Target, large ribosomal subunit protein bL21 from Bacteria: MYAVIQDRGKQYVVKPGDRLRVDLLPAEAGSEVVFDRVLLTGGDAGIAVGRPVVDGVSVRAKVVAERKEAKIIVFKKKRRKRMRRKQGHRQRMTEVEVVSIG
Starting binder, a 92-residue minibinder: SDEDREMMKNQLRGAKEMFEDIKKELPNISPKFIERAEKLLKKMEKGVNAEVLSDEEMEKVYYNAMRFFSYIIALFWEDEGGGPPDMDFEDQ

Co-folded model of the target and the binder:
Amino acid sequence: MYAVIQDRGKQYVVKPGDRLRVDLLPAEAGSEVVFDRVLLTGGDAGIAVGRPVVDGVSVRAKVVAERKEAKIIVFKKKRRKRMRRKQGHRQRMTEVEVVSIG
Amino acid sequence: SDEDREMMKNQLRGAKEMFEDIKKELPNISPKFIERAEKLLKKMEKGVNAEVLSDEEMEKVYYNAMRFFSYIIALFWEDEGGGPPDMDFEDQ
Repeated sequence: MYAVIQDRGKQYVVKPGDRLRVDLLPAEAGSEVVFDRVLLTGGDAGIAVGRPVVDGVSVRAKVVAERKEAKIIVFKKKRRKRMRRKQGHRQRMTEVEVVSIG
Repeated sequence: SDEDREMMKNQLRGAKEMFEDIKKELPNISPKFIERAEKLLKKMEKGVNAEVLSDEEMEKVYYNAMRFFSYIIALFWEDEGGGPPDMDFEDQ
């Protein structure tokens, strides 16, 4: 079973046991977070699609660590008109491990 | 790093799995839609397989994943089913 979640403008496909990085969460390592905007679930039981979310389904994950790795480059719009400002600060991210879907 | 690449491989694998499920569930999907979805998957795969996995390459993988999921989910939205709300895949 897998789910597509939407978190603060980004979408991820997840399964239990997966690691992923999301925008920084105010949560400490070892704590649990819940993603309740599930856009789609799929797998052997077939596909369920949200309108816009699948009701009654959430994804639970455990916070692994805070990371400073992904820099958000805005492909959707060009805010870097001067072409080099804004650069120099890496986006803080939270790495989580998916525990369950349901 | 190896962990970064694994996370992106998981996104690619999940996207491919979802696409195969969608093709089974909706056998009447137009060839043009399939072609565009496959193009997005190839962009993700190219980033996942990059020799050097910079922050920019990782961001491109997640961006193309976002485009892919939005594109697929639009098949199920009620508003005319009218293609992705944003834009082309190339570059705008």

Every structure here, and every verdict on whether an edit strengthens, weakens or preserves binding, is computed, not measured. The target site combines strands and loops. One part is greasy, with Tyr2, Val4, Leu39, Leu40 and Ile47; another is basic, with Lys15, Arg19, Arg21 and Arg51; Gln11, Tyr12 and Val13 lie along a strand between binder helices 1 and 3.

In the starting model, binder helix 1 places Asp4 in a salt bridge with target Arg21, Met7 against Arg19, Leu20, Arg21 and Glu95, and Gln11 on Tyr12 with a side-chain hydrogen bond to the backbone of Val13. Further along, Glu17 pairs with Lys15, Met18 covers Tyr2 and Leu40, Asp21 hydrogen-bonds to Tyr2, and Ile22 meets Ile47. Binder helix 3 adds Phe69 over Val4, Gln11, Tyr12 and Val13, with Ile73 on Leu39 and Phe76 on Val49. This design is the first template; a mutant replaces it only when predicted to bind better.

Gly14Ile is predicted to be unfavorable for binding, and the template stays. Binder Gly14, on helix 1, only grazes target Val13. Isoleucine reaches Tyr2, Val13 and Lys15, but the binder shifts, and Met18 loses Leu40 while Phe69 loses target Gln11. The added bulk probably does not fit this close approach.

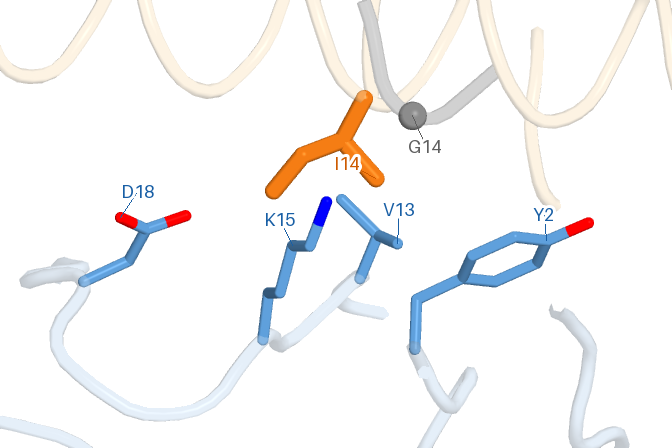
Close-up of Gly14Ile, with the old side chain in gray, the new one in orange and target residues Tyr2, Val13, Lys15 and Asp18 in blue. Dashes in these pictures mark polar contacts in a single prediction; some don't hold up in repeat predictions, and the text doesn't count them.

It is binding to the target that is assessed for the Asp21Val mutant, which is predicted to bind far less strongly than the template; the edit is dropped. Asp21 on helix 1 hydrogen-bonds to target Tyr2 and rests on Ile47. With valine, the model no longer settles on a reliable placement. Valine's side chain cannot hydrogen-bond, which may be why the loss is so large.

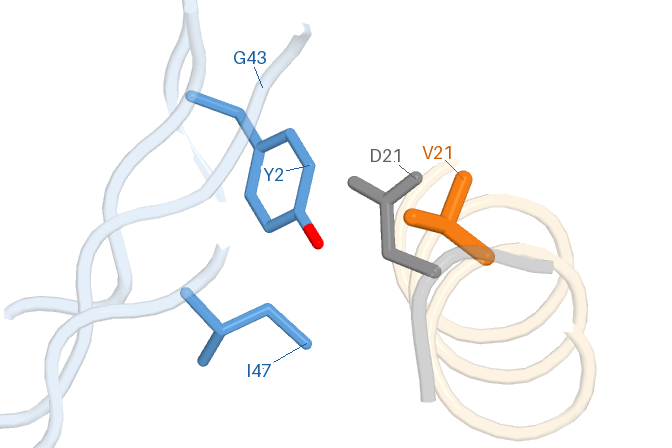
Close-up of Asp21Val beside target residues Tyr2, Gly43 and Ile47.

For the Tyr63Glu mutant, predicted affinity is matched to the template, which is kept. Tyr63 on helix 3 lies against target Phe75; glutamate holds no lasting contact there, while binder Met66 picks up Lys10. The aromatic contact with Phe75 seems to contribute little.

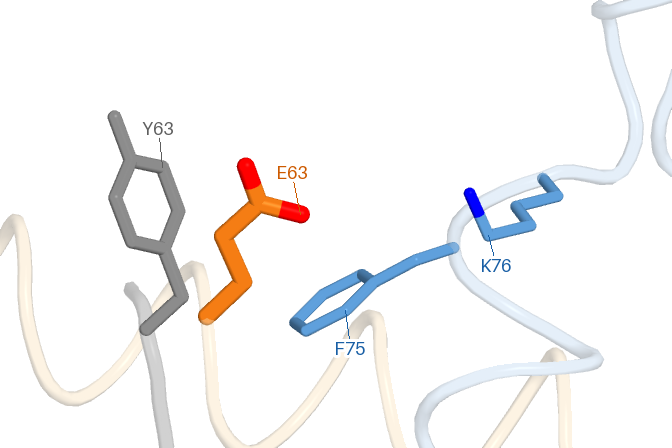
Close-up of Tyr63Glu beside target residues Phe75 and Lys76.

The binder with Ser70Pro is a weaker predicted hit than the template, which carries on unchanged. Ser70, on helix 3, makes slight contact with target Gln11. Proline covers that residue more fully, and Ile73 gains Leu40, yet the binder moves and Tyr63 leaves Phe75. Proline lacks the backbone hydrogen that helices normally use, so strain in helix 3 is a likely cause.

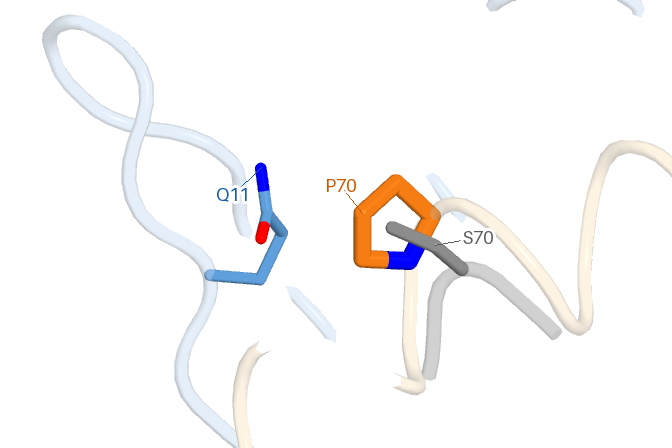
Close-up of Ser70Pro beside target residue Gln11.

Against the target, the Gly14Ala form is predicted to perform worse than the template, so glycine remains. Alanine adds a single methyl group and turns the faint touch on target Val13 into a proper contact. Even so, the binder shifts and Phe69 again loses target Gln11, as with isoleucine. Room at this position appears to be very limited.

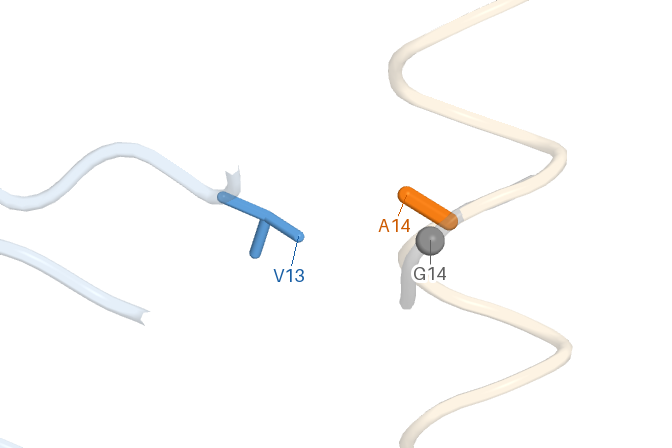
Close-up of Gly14Ala beside target residue Val13.

The Asp4Gln change is predicted to be neutral for binding, and the template is retained. Asp4, near the start of helix 1, forms a salt bridge with target Arg21 but also sits near Glu69, which carries the same charge. Uncharged glutamine gives up the salt bridge and rests on Glu69 instead. Losing an attraction and a repulsion together may roughly balance out.

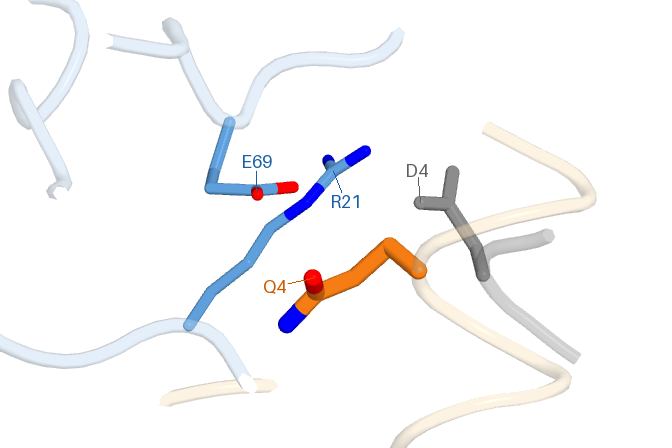
Close-up of Asp4Gln beside target residues Arg21 and Glu69.

Asp21Glu is predicted to be unfavorable for binding, though less severely than valine at this position; aspartate stays. Glutamate keeps the hydrogen bond to target Tyr2 and the contact with Ile47, and adds a hydrogen bond to the backbone of Gly43. However, the binder shifts, and Glu17 comes away from Tyr2. The acid group alone is evidently not enough, and the longer side chain is probably what disturbs the fit.

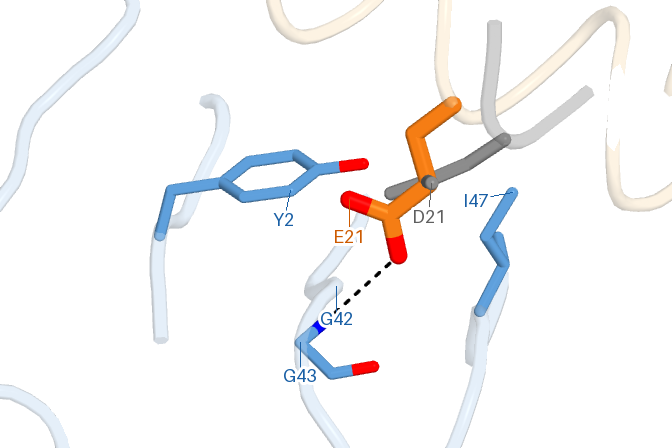
Close-up of Asp21Glu beside target residues Tyr2, Gly42, Gly43 and Ile47.

It is binding to the target that is assessed for the Gln11Leu mutant, which is predicted to bind far less strongly than the template, and the edit is not kept. Binder Gln11 lies on target Tyr12 and its side chain hydrogen-bonds to the backbone of Val13. Leucine is similar in size but cannot make that bond, and the model yields no dependable placement for it. The missing polar group is the likely reason.

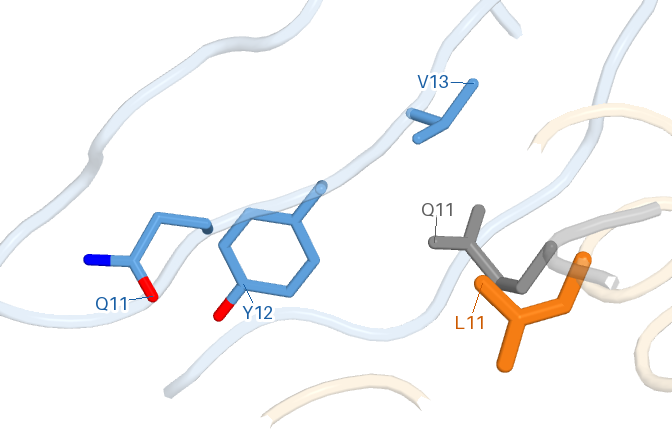
Close-up of Gln11Leu on the binder beside target residues Gln11, Tyr12 and Val13.

For the Gly14Glu mutant, predicted affinity is decreased relative to the template, which still carries glycine. Glutamate meets target Val13 and Lys15, but it also comes near Asp18, another negative charge. The binder shifts, and Glu17 loses Tyr2. Repulsion from Asp18 may add to the problem, but alanine and isoleucine also fare worse here, so crowding is the explanation that covers all three.

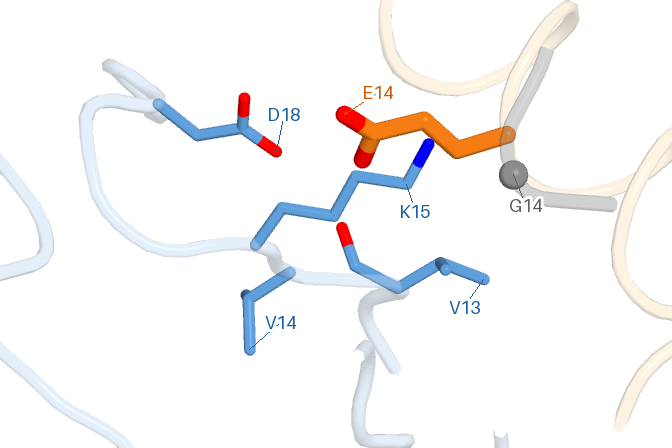
Close-up of Gly14Glu beside target residues Val13, Val14, Lys15 and Asp18.

The binder with Gln11His is a far weaker predicted hit than the template, and glutamine is kept. As with leucine, the model finds no trustworthy placement, so the contacts with target Tyr12 and Val13 cannot be relied on. Histidine is polar and able to hydrogen-bond, so polarity by itself does not rescue the position; the ring's different shape probably fails to reproduce what glutamine does.

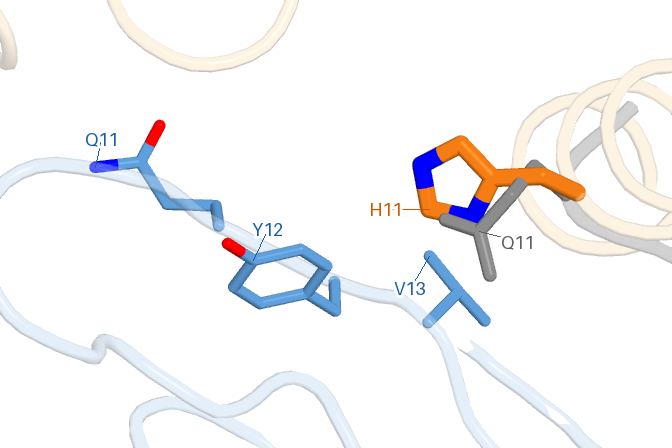
Close-up of Gln11His on the binder beside target residues Gln11, Tyr12 and Val13.

Against the target, the Met18Leu form is predicted to perform better than the template, and it becomes the new template. Both side chains cover target Tyr2 and Leu40. With leucine the binder shifts slightly in its contacts: Glu25 reaches Gly46 and hydrogen-bonds to the backbone of Ile47, and Phe76 also meets Ile47. Leucine is greasy like methionine but less flexible, which may suit this patch.

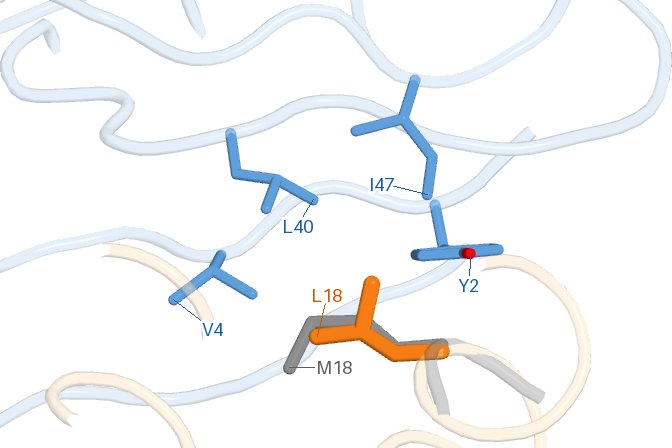
Close-up of Met18Leu beside target residues Tyr2, Val4, Leu40 and Ile47.

The Asp79Ala change, made on the Leu18 template, is predicted to help binding, and it too is carried forward. Asp79 on helix 3 has no steady contact with the target, and neither does alanine. Elsewhere, Asp21 no longer rests on Tyr2 and Glu25 leaves Gly46. The contacts therefore do not explain the gain.

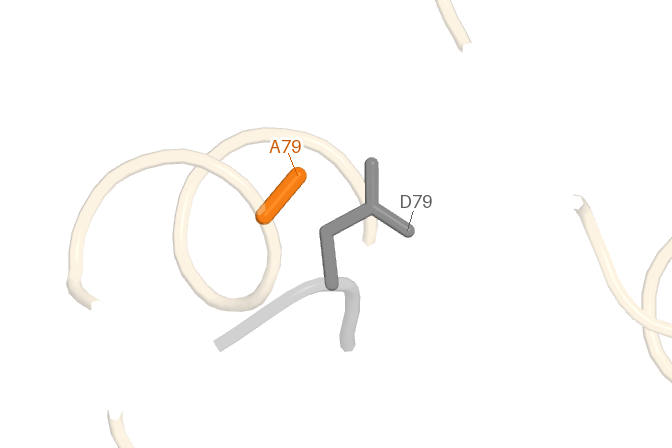
Close-up of Asp79Ala, where no target residue is close enough to be drawn.

Phe69Leu is predicted to be unfavorable for binding, so the template with Leu18 and Ala79 stands. Phe69 on helix 3 spans target Val4, Gln11, Tyr12 and Val13, and leucine touches the same four residues. Away from the edit, Glu3 loses its salt bridge with Arg21 and Ile73 loses Val49. Leucine has no aromatic ring and offers less surface, which probably makes for weaker cover.

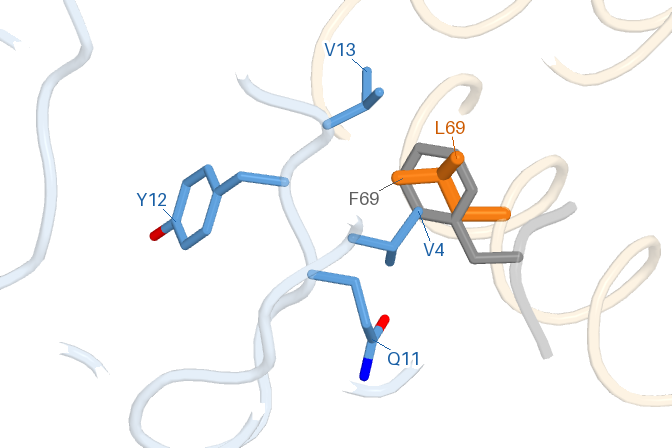
Close-up of Phe69Leu beside target residues Val4, Gln11, Tyr12 and Val13.

It is binding to the target that is assessed for the Trp77Met mutant, which is predicted to bind less strongly than the template; tryptophan is kept. Trp77, on helix 3, hydrogen-bonds to the backbone of target Gly50 and lies against Arg51. Methionine keeps only the Arg51 contact. Its side chain is a poor substitute for that hydrogen bond, the likely source of the loss.

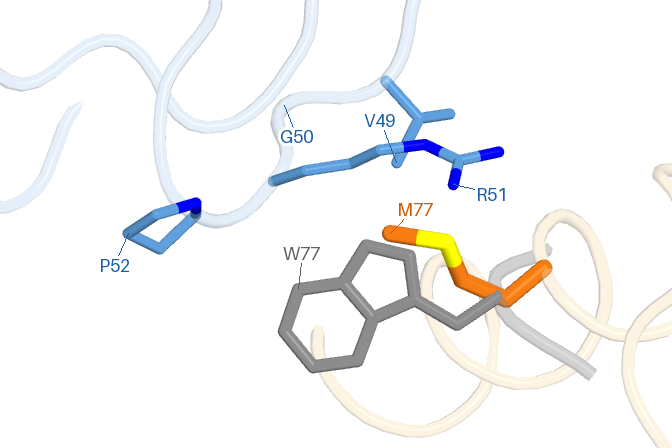
Close-up of Trp77Met beside target residues Val49, Gly50, Arg51 and Pro52.

For the Asp4Glu mutant, predicted affinity is matched to the template, which remains as it was. Glutamate holds the same salt bridge with target Arg21 that aspartate does. The charge is unchanged and the extra length seems to be tolerated, in keeping with the leeway already seen with glutamine.

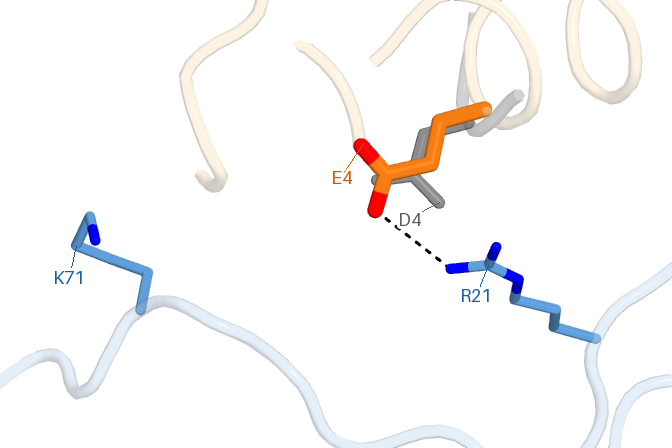
Close-up of Asp4Glu beside target residues Arg21 and Lys71.

The binder with Met7Tyr is a far weaker predicted hit than the template, and methionine is retained. Met7, on helix 1, nestles against target Arg19, Leu20, Arg21 and Glu95. Tyrosine keeps the first three but loses Glu95. The binder shifts, Glu3 trades its salt bridge with Arg21 for one with Arg67, and Gln11 comes off Tyr12. A bulkier, stiffer ring probably pushes this part of the helix out of place.

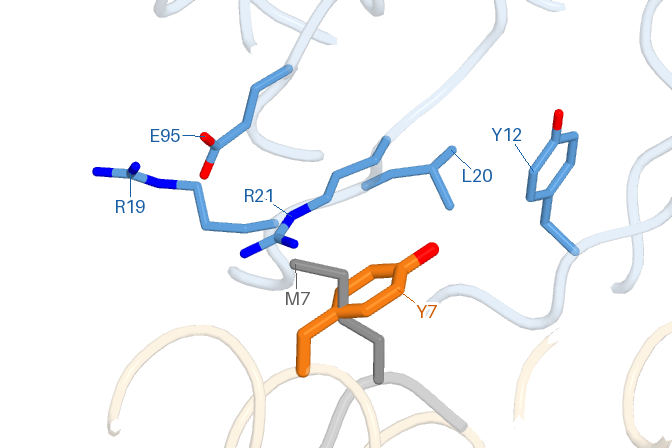
Close-up of Met7Tyr beside target residues Tyr12, Arg19, Leu20, Arg21 and Glu95.

Against the target, the Ile22Thr form is predicted to perform better than the template, and it becomes the new one. Ile22 on helix 1 rests on target Ile47, whereas threonine only brushes it. Meanwhile Leu18 moves onto Ile47 and Glu25 regains Gly46. The smaller side chain may leave room for these neighbors to do the work.

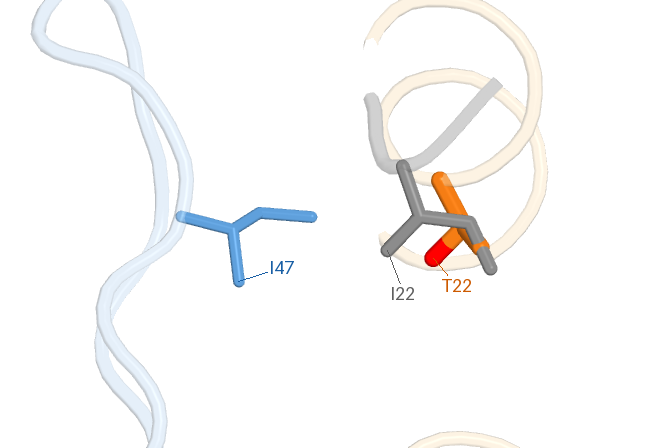
Close-up of Ile22Thr beside target residue Ile47.

The Ile72Val change is predicted to be neutral for binding, and the template is left alone. Isoleucine and valine at this helix 3 position both make only marginal contact with target Leu40. They are both greasy and differ by one carbon, so a small effect is unsurprising.

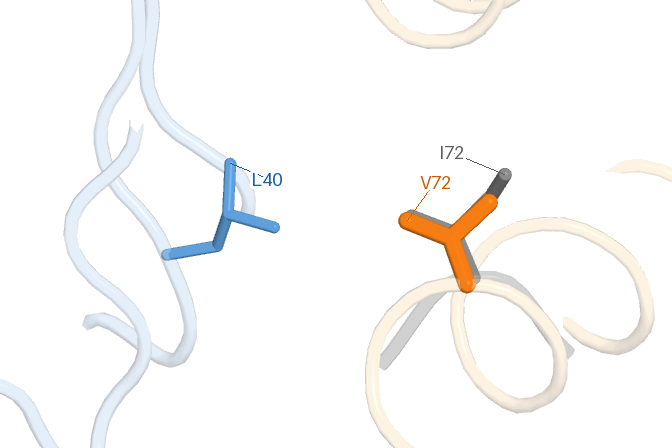
Close-up of Ile72Val beside target residue Leu40.

Leu75Glu is predicted to be neutral for binding, and it is not carried forward. Neither side chain has a steady contact with the target from this helix 3 position. Asn10 loses Asp18, Leu18 loses Ile47 and Glu25 loses Gly46, yet the prediction hardly moves; the contacts do not account for that.

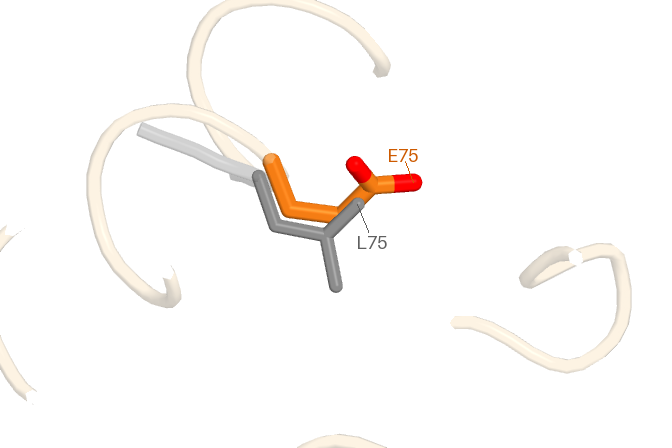
Close-up of Leu75Glu, where no target residue is close enough to be drawn.

The best design overall is therefore the starting binder with Met18Leu + Asp79Ala + Ile22Thr, predicted to bind far better than the start.

Final binder: SDEDREMMKNQLRGAKELFEDTKKELPNISPKFIERAEKLLKKMEKGVNAEVLSDEEMEKVYYNAMRFFSYIIALFWEAEGGGPPDMDFEDQ

Its modelled interface keeps the helix 1 core of Met7, Gln11, Glu17 and Asp21. Leu18 now covers Tyr2, Leu40 and Ile47, and Glu25 holds Gly46 and Ile47. On helix 3, Phe69, Ile73, Phe76 and Trp77 line the strand and loop surface, and Glu80 forms a salt bridge with target Arg51.

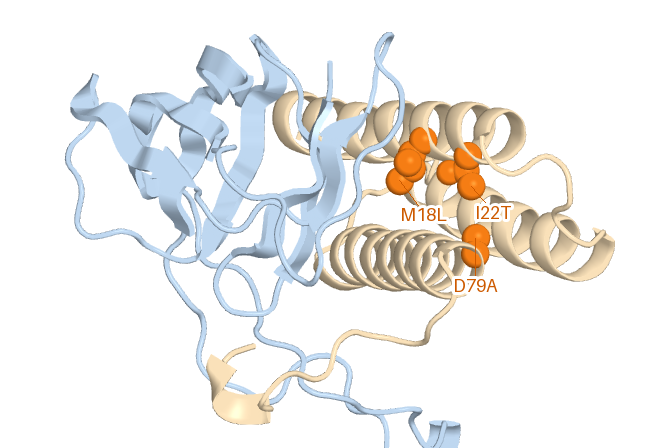
The whole final complex, with the target in pale blue, the binder in pale orange and the side chains that differ from the start as orange spheres.

For this target, the predictions favor a helix 1 with strict demands at its center. Position 11 wants glutamine, which lies on Tyr12 and bonds to the backbone of Val13; neither a greasy leucine nor a polar histidine replaces it. Position 21 wants aspartate, since valine loses the hydrogen bond to Tyr2 and glutamate keeps it but still fares worse. Position 14 wants glycine, as even alanine is too much. Position 7 favors flexible methionine over tyrosine beside Arg19, Leu20 and Arg21.

Against Tyr2 and Leu40, leucine is favored over methionine at position 18. Near Ile47, a small threonine at position 22 is favored over isoleucine, so more greasy contact is not always better. On helix 3, the predictions favor a broad aromatic at position 69 over the Gln11 to Val13 strand, and tryptophan at position 77 for Gly50 and Arg51. Proline at position 70 is best avoided.

Other places are forgiving. Position 4 accepts aspartate, glutamate or glutamine, so its salt bridge with Arg21 looks optional, and the edits tried at positions 63, 72 and 75 change little. Alanine at position 79 is favored for reasons the contacts do not show. Glu17, Glu25, Ile73 and Phe76 also touch the target in the final model, but no edit tests them, so their importance remains open.